The target is a hemerythrin domain-containing protein from an Acidimicrobiia bacterium. The site is a mostly helical surface that mixes exposed hydrophobic side chains with many acidic ones.

Target sequence: MDAIEVLKSDHDKARELFLEFRAASSDGDTEKMADVTERIFRELELHTEIEERVFYPAVKEAGGSELADQTDESNEEHHVVDVLMGEVRALDPSDDAYAAKMKVLIENVEHHASEEEKEMFPKVRNLFSDEKLSELGAALQREKQVVRVEKMTVEDLHEAAAQLEIDGRSGMNRSELASAVLGTLTGGSTENV

The starting design is a 63-residue minibinder: MTLDLQLLQKGDELYDEGYSLEEIEEALIEMVENSDEDDEYYGYYKDFVSAIVDYLRIKRENQ

Structure prediction before any mutation:
């Protein structure tokens, strides 16, 4: 997948989760609302992090002042999302204000995603060759695994290493576990020395 | 600062100052109308303001 396809796929996953949240909210199912909200936040945190680490720097370096301004604006929009996620986390899912704040968040995220797809992504597709977009897509996918592993506790890493059948995992510290899990998930040797 | 964040902060500010929800909504819509944002996004900003005001209404009811 090229970089634009990866990022649009992430936007579509979020849109599907927004539909699940709306259904749970309509049913008054607060346990389901809380579960879907955490899945939304996980997807948003992974998506915004890979954009900030990989996509926006590449676009800003290769693009002109207009694309530099657009990526800076996108980083500011990510800050809005972070603020809203924090406010939702401060509310009890059974509080009517929880669903109301989630509606504010969903409206903002959908607008940000749609704006990128309409304004930025066509310009980026014209900026880079198909080969460069494919390389960038692979880099985004690798960085998504890096971010996932960074967010794992030591307990999560042991569990992942056991499921992946990593030899010698019981003798590894957190850094060694993380490198081994990441290397297996990305289909190669880790570069950690 | 993005217009979205300006609307969120202004909504909270006016709420804390004791303005009515109608006055808050009017002020936030005026901010949208006076902004440089593309007219095609007006529908979004109107819905965003409505969501902010709905949140503030529920917050006040929970006092």
């Amino acid at each position: 997948m090229d970089a634009i396809e990866v990022l649009k796929s992430d936007h579509d996953k979020a849109r599907e989760l927004f539909l699940e949240f709306r259904a749970a909210s309509s049913d008054g199912d607060t346990e389901k609302m809380a579960d879907v909200t955490e899945r939304i936040f996980r997807e948003l945190e992974l998506h915004t992090e890979i954009e900030e680490r990989v996509f926006y720097p590449a676009v800003k370096e290769a693009g002109g002042s207009e694309l530099a301004d657009q990526t800076d604006e996108s980083n500011e929009e990510h800050h809005v999302v972070d603020v809203l996620m924090g406010e939702v986390r401060a509310l009890d899912p059974s509080d009517d204000a929880y669903a109301a704040k989630m509606k504010v968040l969903i409206e903002n995220v959908e607008h940000h995603a749609s704006e990128e797809e309409k304004e930025m992504f066509p310009k980026v597709r014209n900026l880079f060759s198909d080969e460069k977009l494919s390389e960038l897509g692979a880099a985004l996918q690798r960085e998504k695994q890096v971010v996932r592993v960074e967010k794992m506790t030591v307990e999560d890493l042991h569990e992942a290493a056991a499921q992946l059948e990593i030899d010698g995992r019981s003798g590894m510290n957190r850094s060694e576990l993380a490198s081994a899990v990441l290397g297996t998930l990305t289909g190669g040797s880790t570069e950690n020395v | 600062m993005t217009l979205d964040l300006q609307l969120l902060q202004k909504g909270d500010e006016l709420y804390d100052e004791g303005y009515s929800l109608e006055e808050i909504e009017e002020a936030l819509i005026e901010m949208v109308e006076n902004s440089d944002e593309d007219d095609e996004y007006y529908g979004y900003y109107k819905d965003f303001v409505s969501a902010i005001v709905d949140y503030l209404r529920i917050k006040r009811e929970n006092q």

All structures and changes in binding described here are computed, and none is measured.

Binder helix 1 and the loop before it face target E76, E77, V80 and L84. Binder helix 3 runs from target K118 and H111, across V104 and A100, to D95. Each step modifies the current lead, initially the starting design, and is compared with it. Edits always refer to binder residues.

Step 1 is Y41M+I58V+N62R, and the predicted direction of binding is sharply downward. In the lead, binder Y41 rests on target H111, I58 covers target D96 and A97, and N62 hydrogen-bonds to target D95. The variant has no reliably modelled placement, so the loss cannot be traced to a particular contact.

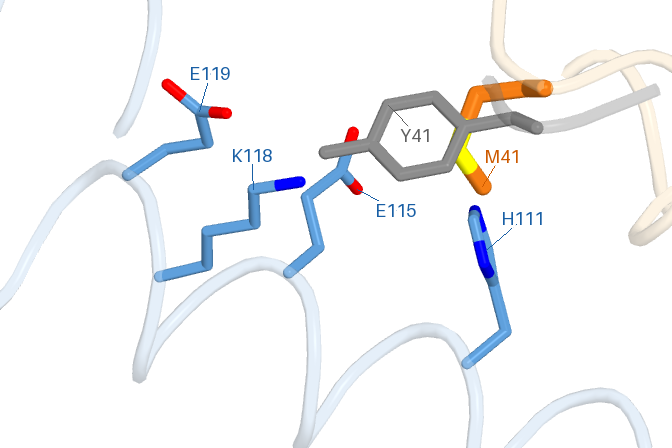
Y41M overlaid on the lead's pose near target H111, E115, K118 and E119, with old side chains gray, new ones orange and target residues blue. Each close-up shows one of several predicted models, with close polar atoms joined by dashes; some don't hold up in repeat predictions, and the text doesn't count them.

In step 2, D47K+N62R pushes predicted binding far down. Binder D47 lies near the like-charged target E107, and N62 meets target D95, so positive charges look suitable at both positions. Yet the model finds no convincing pose, and charge pairing does not explain the result.

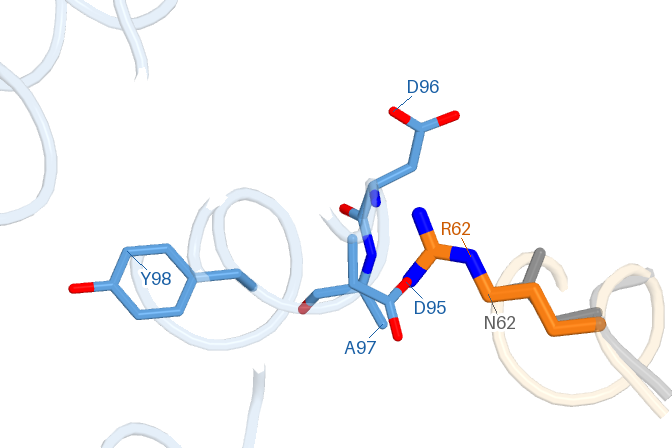
N62R overlaid on the lead's pose near target D95, D96, A97 and Y98.

With L5R+Y44F+D47F+I52V in step 3, predicted binding drops steeply. Binder Y44 lies against target E107, N108 and H111 and hydrogen-bonds to N108, which phenylalanine's side chain cannot do. Binder L5 only grazes target H79 and V80, as I52 does V104, while D47F removes a charge near E107. The new pose is too uncertain to separate these effects.

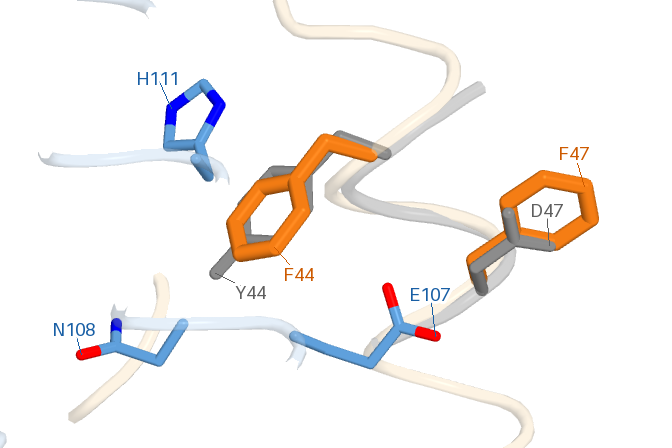
Y44F and D47F overlaid on the lead's pose near target E107, N108 and H111.

The D4S+Y19K+N62R variant of step 4 is predicted to bind worse. Binder D4 sits close to acidic target E77, touches V80 and hydrogen-bonds to N108; serine bonds to both E77 and N108 without the repulsion. Binder R62 forms a salt bridge with target D95, and position 19 has no stable contact before or after. These changes look helpful or neutral, but binder Y44 loses its bond to target N108, which may contribute to the decline.

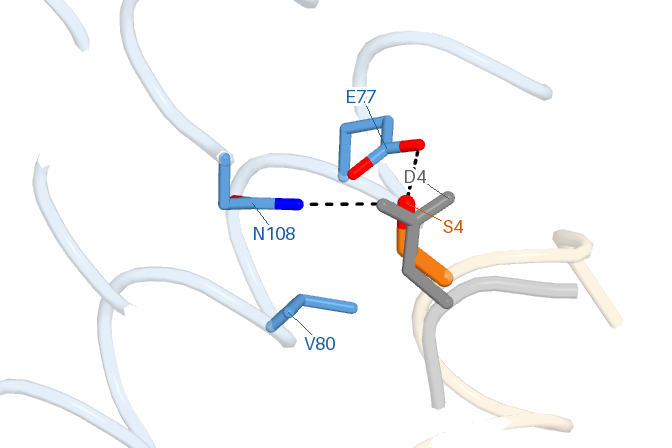
D4S with target E77, V80 and N108.

For D38P+N62K in step 5, the predicted result is much weaker binding. Binder D38 is a loop residue without a lasting target contact, and N62 is the partner of target D95. Proline could distort the loop before helix 3, but with no dependable pose this remains conjecture.

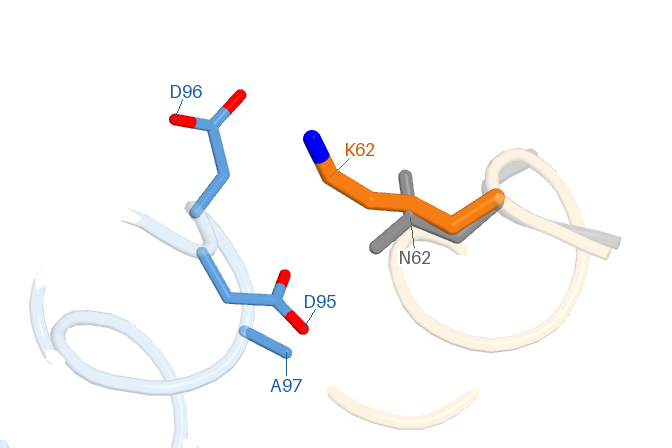
N62K with target D95, D96 and A97.

Step 6 is D4Y+L5K+E40D+F48Y, and predicted binding moves strongly downward. The edits put a large ring by target E77 and N108, add a charge near V80, shorten the binder's salt-bridge partner for K118, and add a hydroxyl to the ring covering V104. Crowding or burial of polar groups could be responsible, although the variant cannot be placed with confidence.

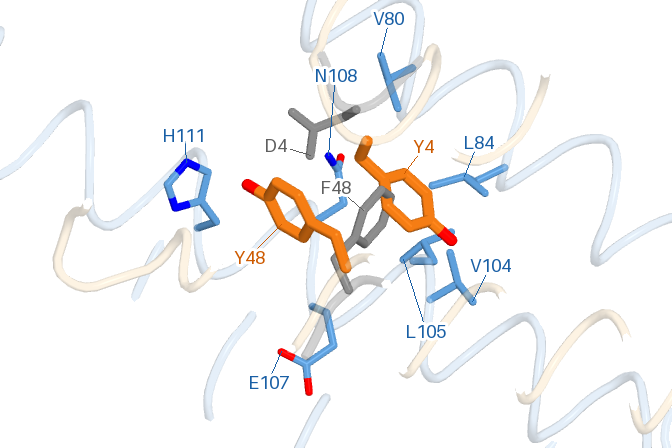
D4Y and F48Y overlaid on the lead's pose near target V80, V104, N108 and H111.

In step 7, Y44K+F48T sends predicted binding sharply down. Both edits remove aromatic rings from binder helix 3: Y44 against target E107, N108 and H111, and F48 against V104. No credible pose emerges. A flexible lysine and a short threonine probably cannot cover the same surface.

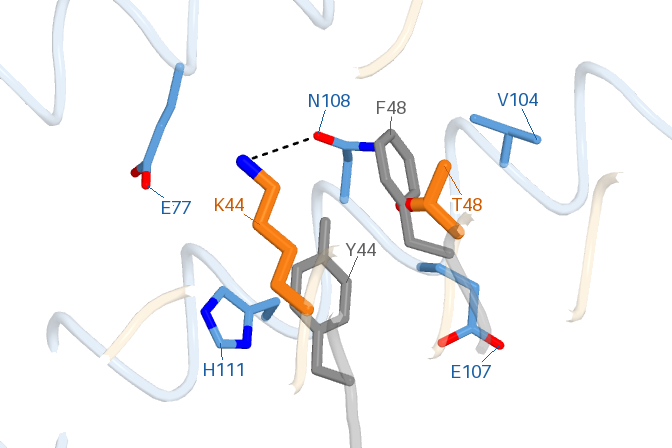
Y44K and F48T with target E77, V104, E107, N108 and H111.

When L5D+D54Y is made in step 8, predicted binding falls a long way. Both binder positions are peripheral, with L5 brushing target H79 and V80 and D54 brushing K103. The edits add an acid beside a hydrophobic residue and remove one beside a lysine. Either could be costly, but the model offers no reliable complex to show it.

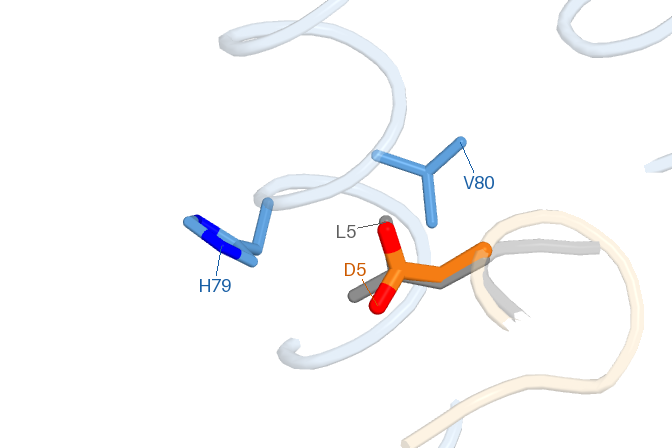
L5D overlaid on the lead's pose near target H79 and V80.

The D4A+Y45R+A51L+Y55F variant of step 9 is predicted to bind far worse. Binder A4 cannot make the side-chain bond to target N108, and R45 replaces a ring at the edge of H111. Binder A51 fits against target K103 and V104, where leucine may lack room, and Y55F strips the hydroxyl from a ring on A97, A100 and K101. The pose is unresolved, leaving the cause open.

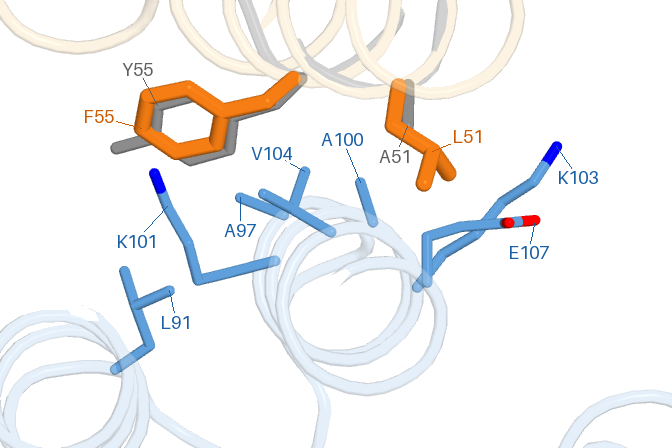
Y55F and A51L overlaid on the lead's pose near target A97, A100, K101, K103 and V104.

For L8M+F48Q in step 10, the prediction is much weaker binding. Binder M8 keeps the leucine's contact with target L84. By contrast, Q48 only skims target V104, E107 and N108, where phenylalanine sat firmly on V104, and binder A51 also leaves V104. Lost hydrophobic cover of this valine is the likelier cause, though F48Q is not tested alone.

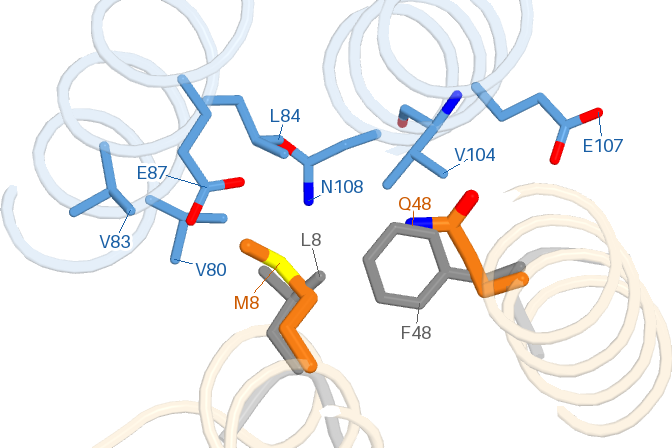
L8M and F48Q with target L84, V104, E107 and N108.

Step 11 is D4S+E40A+I58V, and the predicted direction of binding is upward. Binder S4 keeps the hydrogen bond to target N108 while shedding the negative charge near E77. Binder A40 gives up a salt bridge with target K118 but also escapes repulsion from E119, and V58 adds target A100 to its contacts with D96 and A97. Less acid facing an acidic surface plausibly helps, although no single edit can be credited. All three are carried into the new lead.

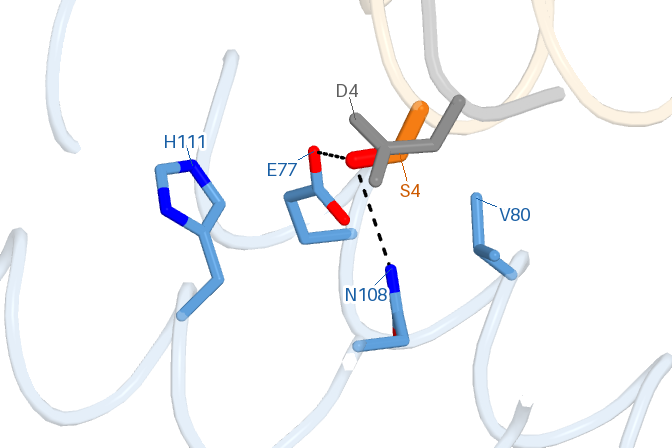
D4S with target E77, V80, N108 and H111.

In step 12, T2V+D47K pushes predicted binding up. Binder V2 retains threonine's contacts with target E76 and E77, reaches E73, and gains a backbone hydrogen bond to E76. Binder K47 lies against target E107, replacing a like charge, though no salt bridge appears. D47K also featured in step 2, so its value may depend on the accompanying sequence. This variant becomes the current lead.

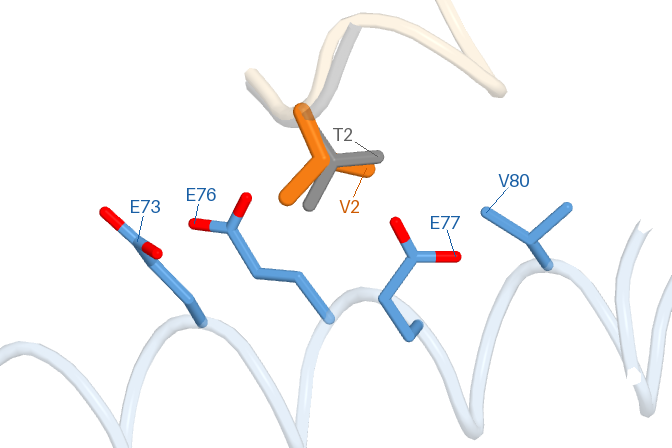
T2V with target E73, E76, E77 and V80.

With E17Q+D38S+Y41M+K59L in step 13, predicted binding rises. In the lead, binder D38 now lies near acidic target E119, and serine turns that repulsion into a hydrogen bond. Binder M41 gives up tyrosine's bond to E119, keeps target H111 and E115, and adds S114. Binder L59 comes just within reach of target A97, while position 17 stays out of steady contact. Elsewhere, binder Y44 gains target K118 and A51 gains E107, as K47 loosens from E107 and N62 loses its bond to D95. Charge relief and repacking may both contribute, and all four edits are kept.

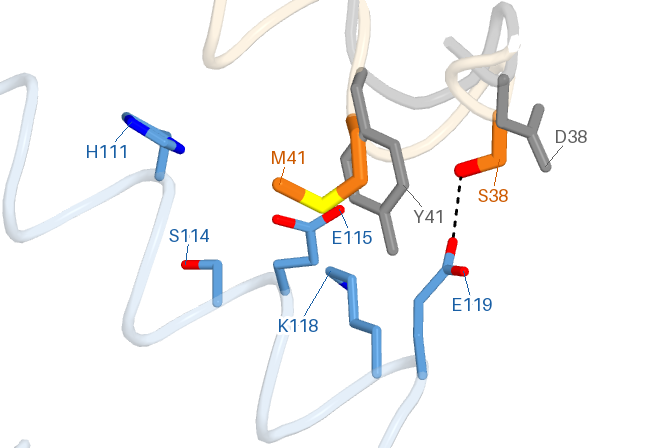
Y41M and D38S with target H111, S114, E115, K118 and E119.

The L5N+Y44W variant of step 14 is predicted to bind much worse. In the current lead, binder Y44 lies on target H111, S114 and K118 and hydrogen-bonds to S114. Tryptophan instead lands on target E73, E76, E77 and V80, a different part of the site. Binder N5 exchanges leucine's packing on V80 for a faint contact with V83, while S38 and M41 lose contacts of their own. The larger ring, the polar residue at 5, or both appear to displace the binder.

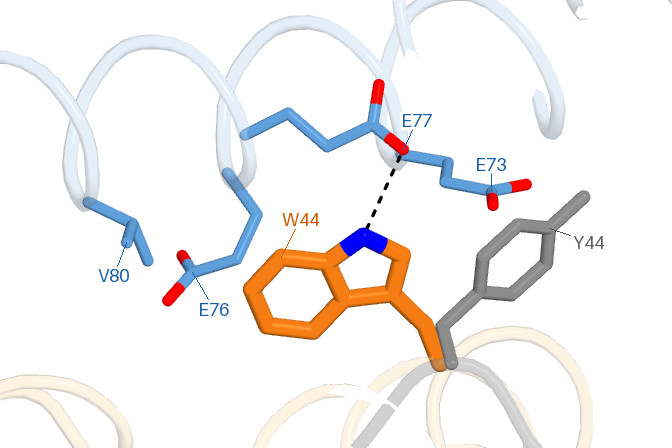
Y44W with target E73, E76, E77 and V80, the old binder overlaid on the new pose.

For Y44S+F48N+N62H in step 15, the predicted result is weaker binding. Binder S44 hydrogen-bonds to target H111 but no longer reaches S114 or K118. Binder N48 keeps target E107 and N108 but leaves V104, and H62 trades a marginal contact with D95 for packing on D96. Binder S4 also loses the bond it now makes to target E77. As in step 7, the rings seem to supply coverage that polar replacements lack.

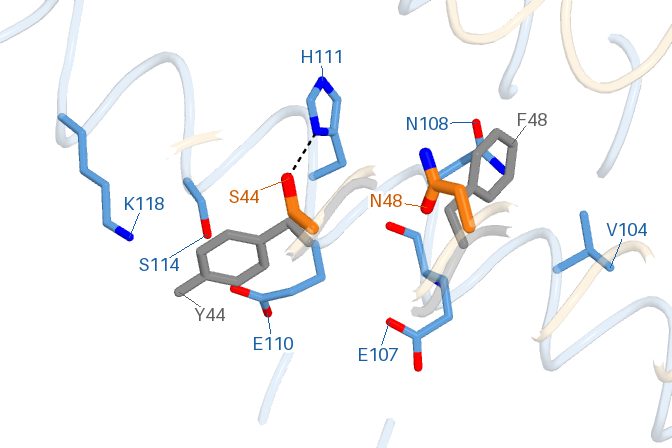
Y44S and F48N with target V104, E107, N108, H111, S114 and K118.

Step 16 is Y45R+K47V+L59F, and predicted binding moves steeply downward. Binder Y45 now rests on target H111, whereas K47 and L59 are only loosely in touch with E107 and A97. Y45R, shared with step 9, removes the firmest of these contacts and is a reasonable suspect, but no trustworthy pose confirms it.

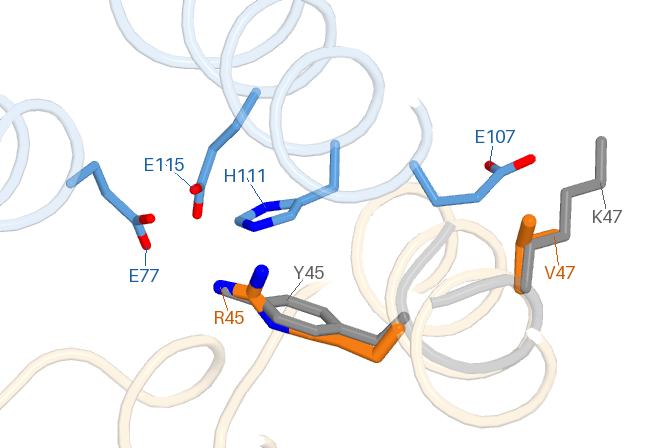
Y45R and K47V overlaid on the lead's pose near target E77, E107, H111 and E115.

In step 17, S4K+D12Q+F48L+N62K drives predicted binding far down. Binder K4 replaces serine's hydrogen bond to target E77 with a salt bridge and also bonds to H111 and the N108 backbone. Binder K62 pairs with target D95, and position 12 has no persistent contact either way. However, binder L48 keeps only target E107 and N108, losing V104; V2 loses its backbone bond to E76, and Y44 leaves K118. The new salt bridges apparently do not compensate.

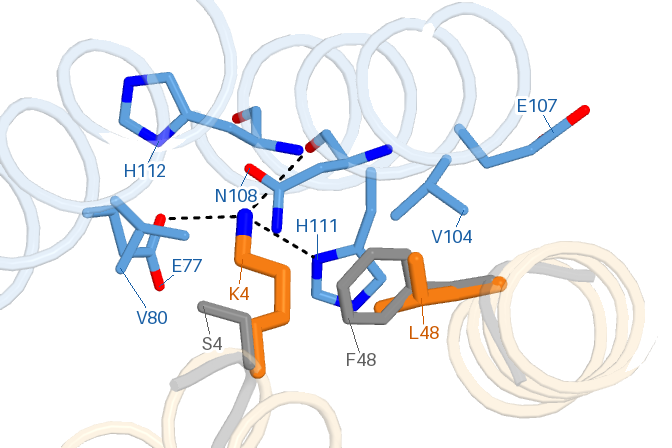
S4K and F48L with target E77, V80, V104, E107, N108 and H111.

The best design is the lead from step 13, carrying T2V+D4S+E17Q+D38S+E40A+Y41M+D47K+I58V+K59L. It is predicted to bind far better than the start, with a confidently modelled interface.

Final sequence: MVLSLQLLQKGDELYDQGYSLEEIEEALIEMVENSDESDAMYGYYKKFVSAIVDYLRVLRENQ

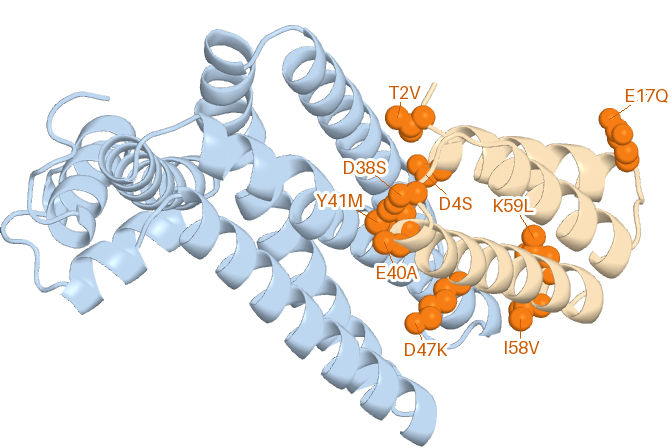
The whole final complex, with the target pale blue, the binder pale orange and side chains that differ from the start as orange spheres.

The predictions favor a binder whose helix 3 lays hydrophobic and aromatic side chains along the target. F48 covers target V104, E107 and N108, beside a small A51. Y44, Y45 and M41 gather around target H111, with Y44 also bonding to S114, while Y55 and V58 cover target A97 and A100. At the binder's N-terminal end, V2 lies along target E73, E76 and E77, and leucines 5 and 8 meet V80 and L84.

Near the target's glutamates, the predictions favor removing binder acids: serine at 4 and 38 to hydrogen-bond with E77 and E119, alanine at 40, and lysine at 47. They disfavor replacing Y44 or F48, even with similar residues, as well as polar or charged residues at 5 and arginine at 45. Every variant with a basic residue at 62 also has weaker predicted binding, even when it forms a salt bridge with target D95. Because edits are always tested in groups, these preferences are inferences. Together they point to keeping the hydrophobic contacts intact while relieving charge repulsion around them.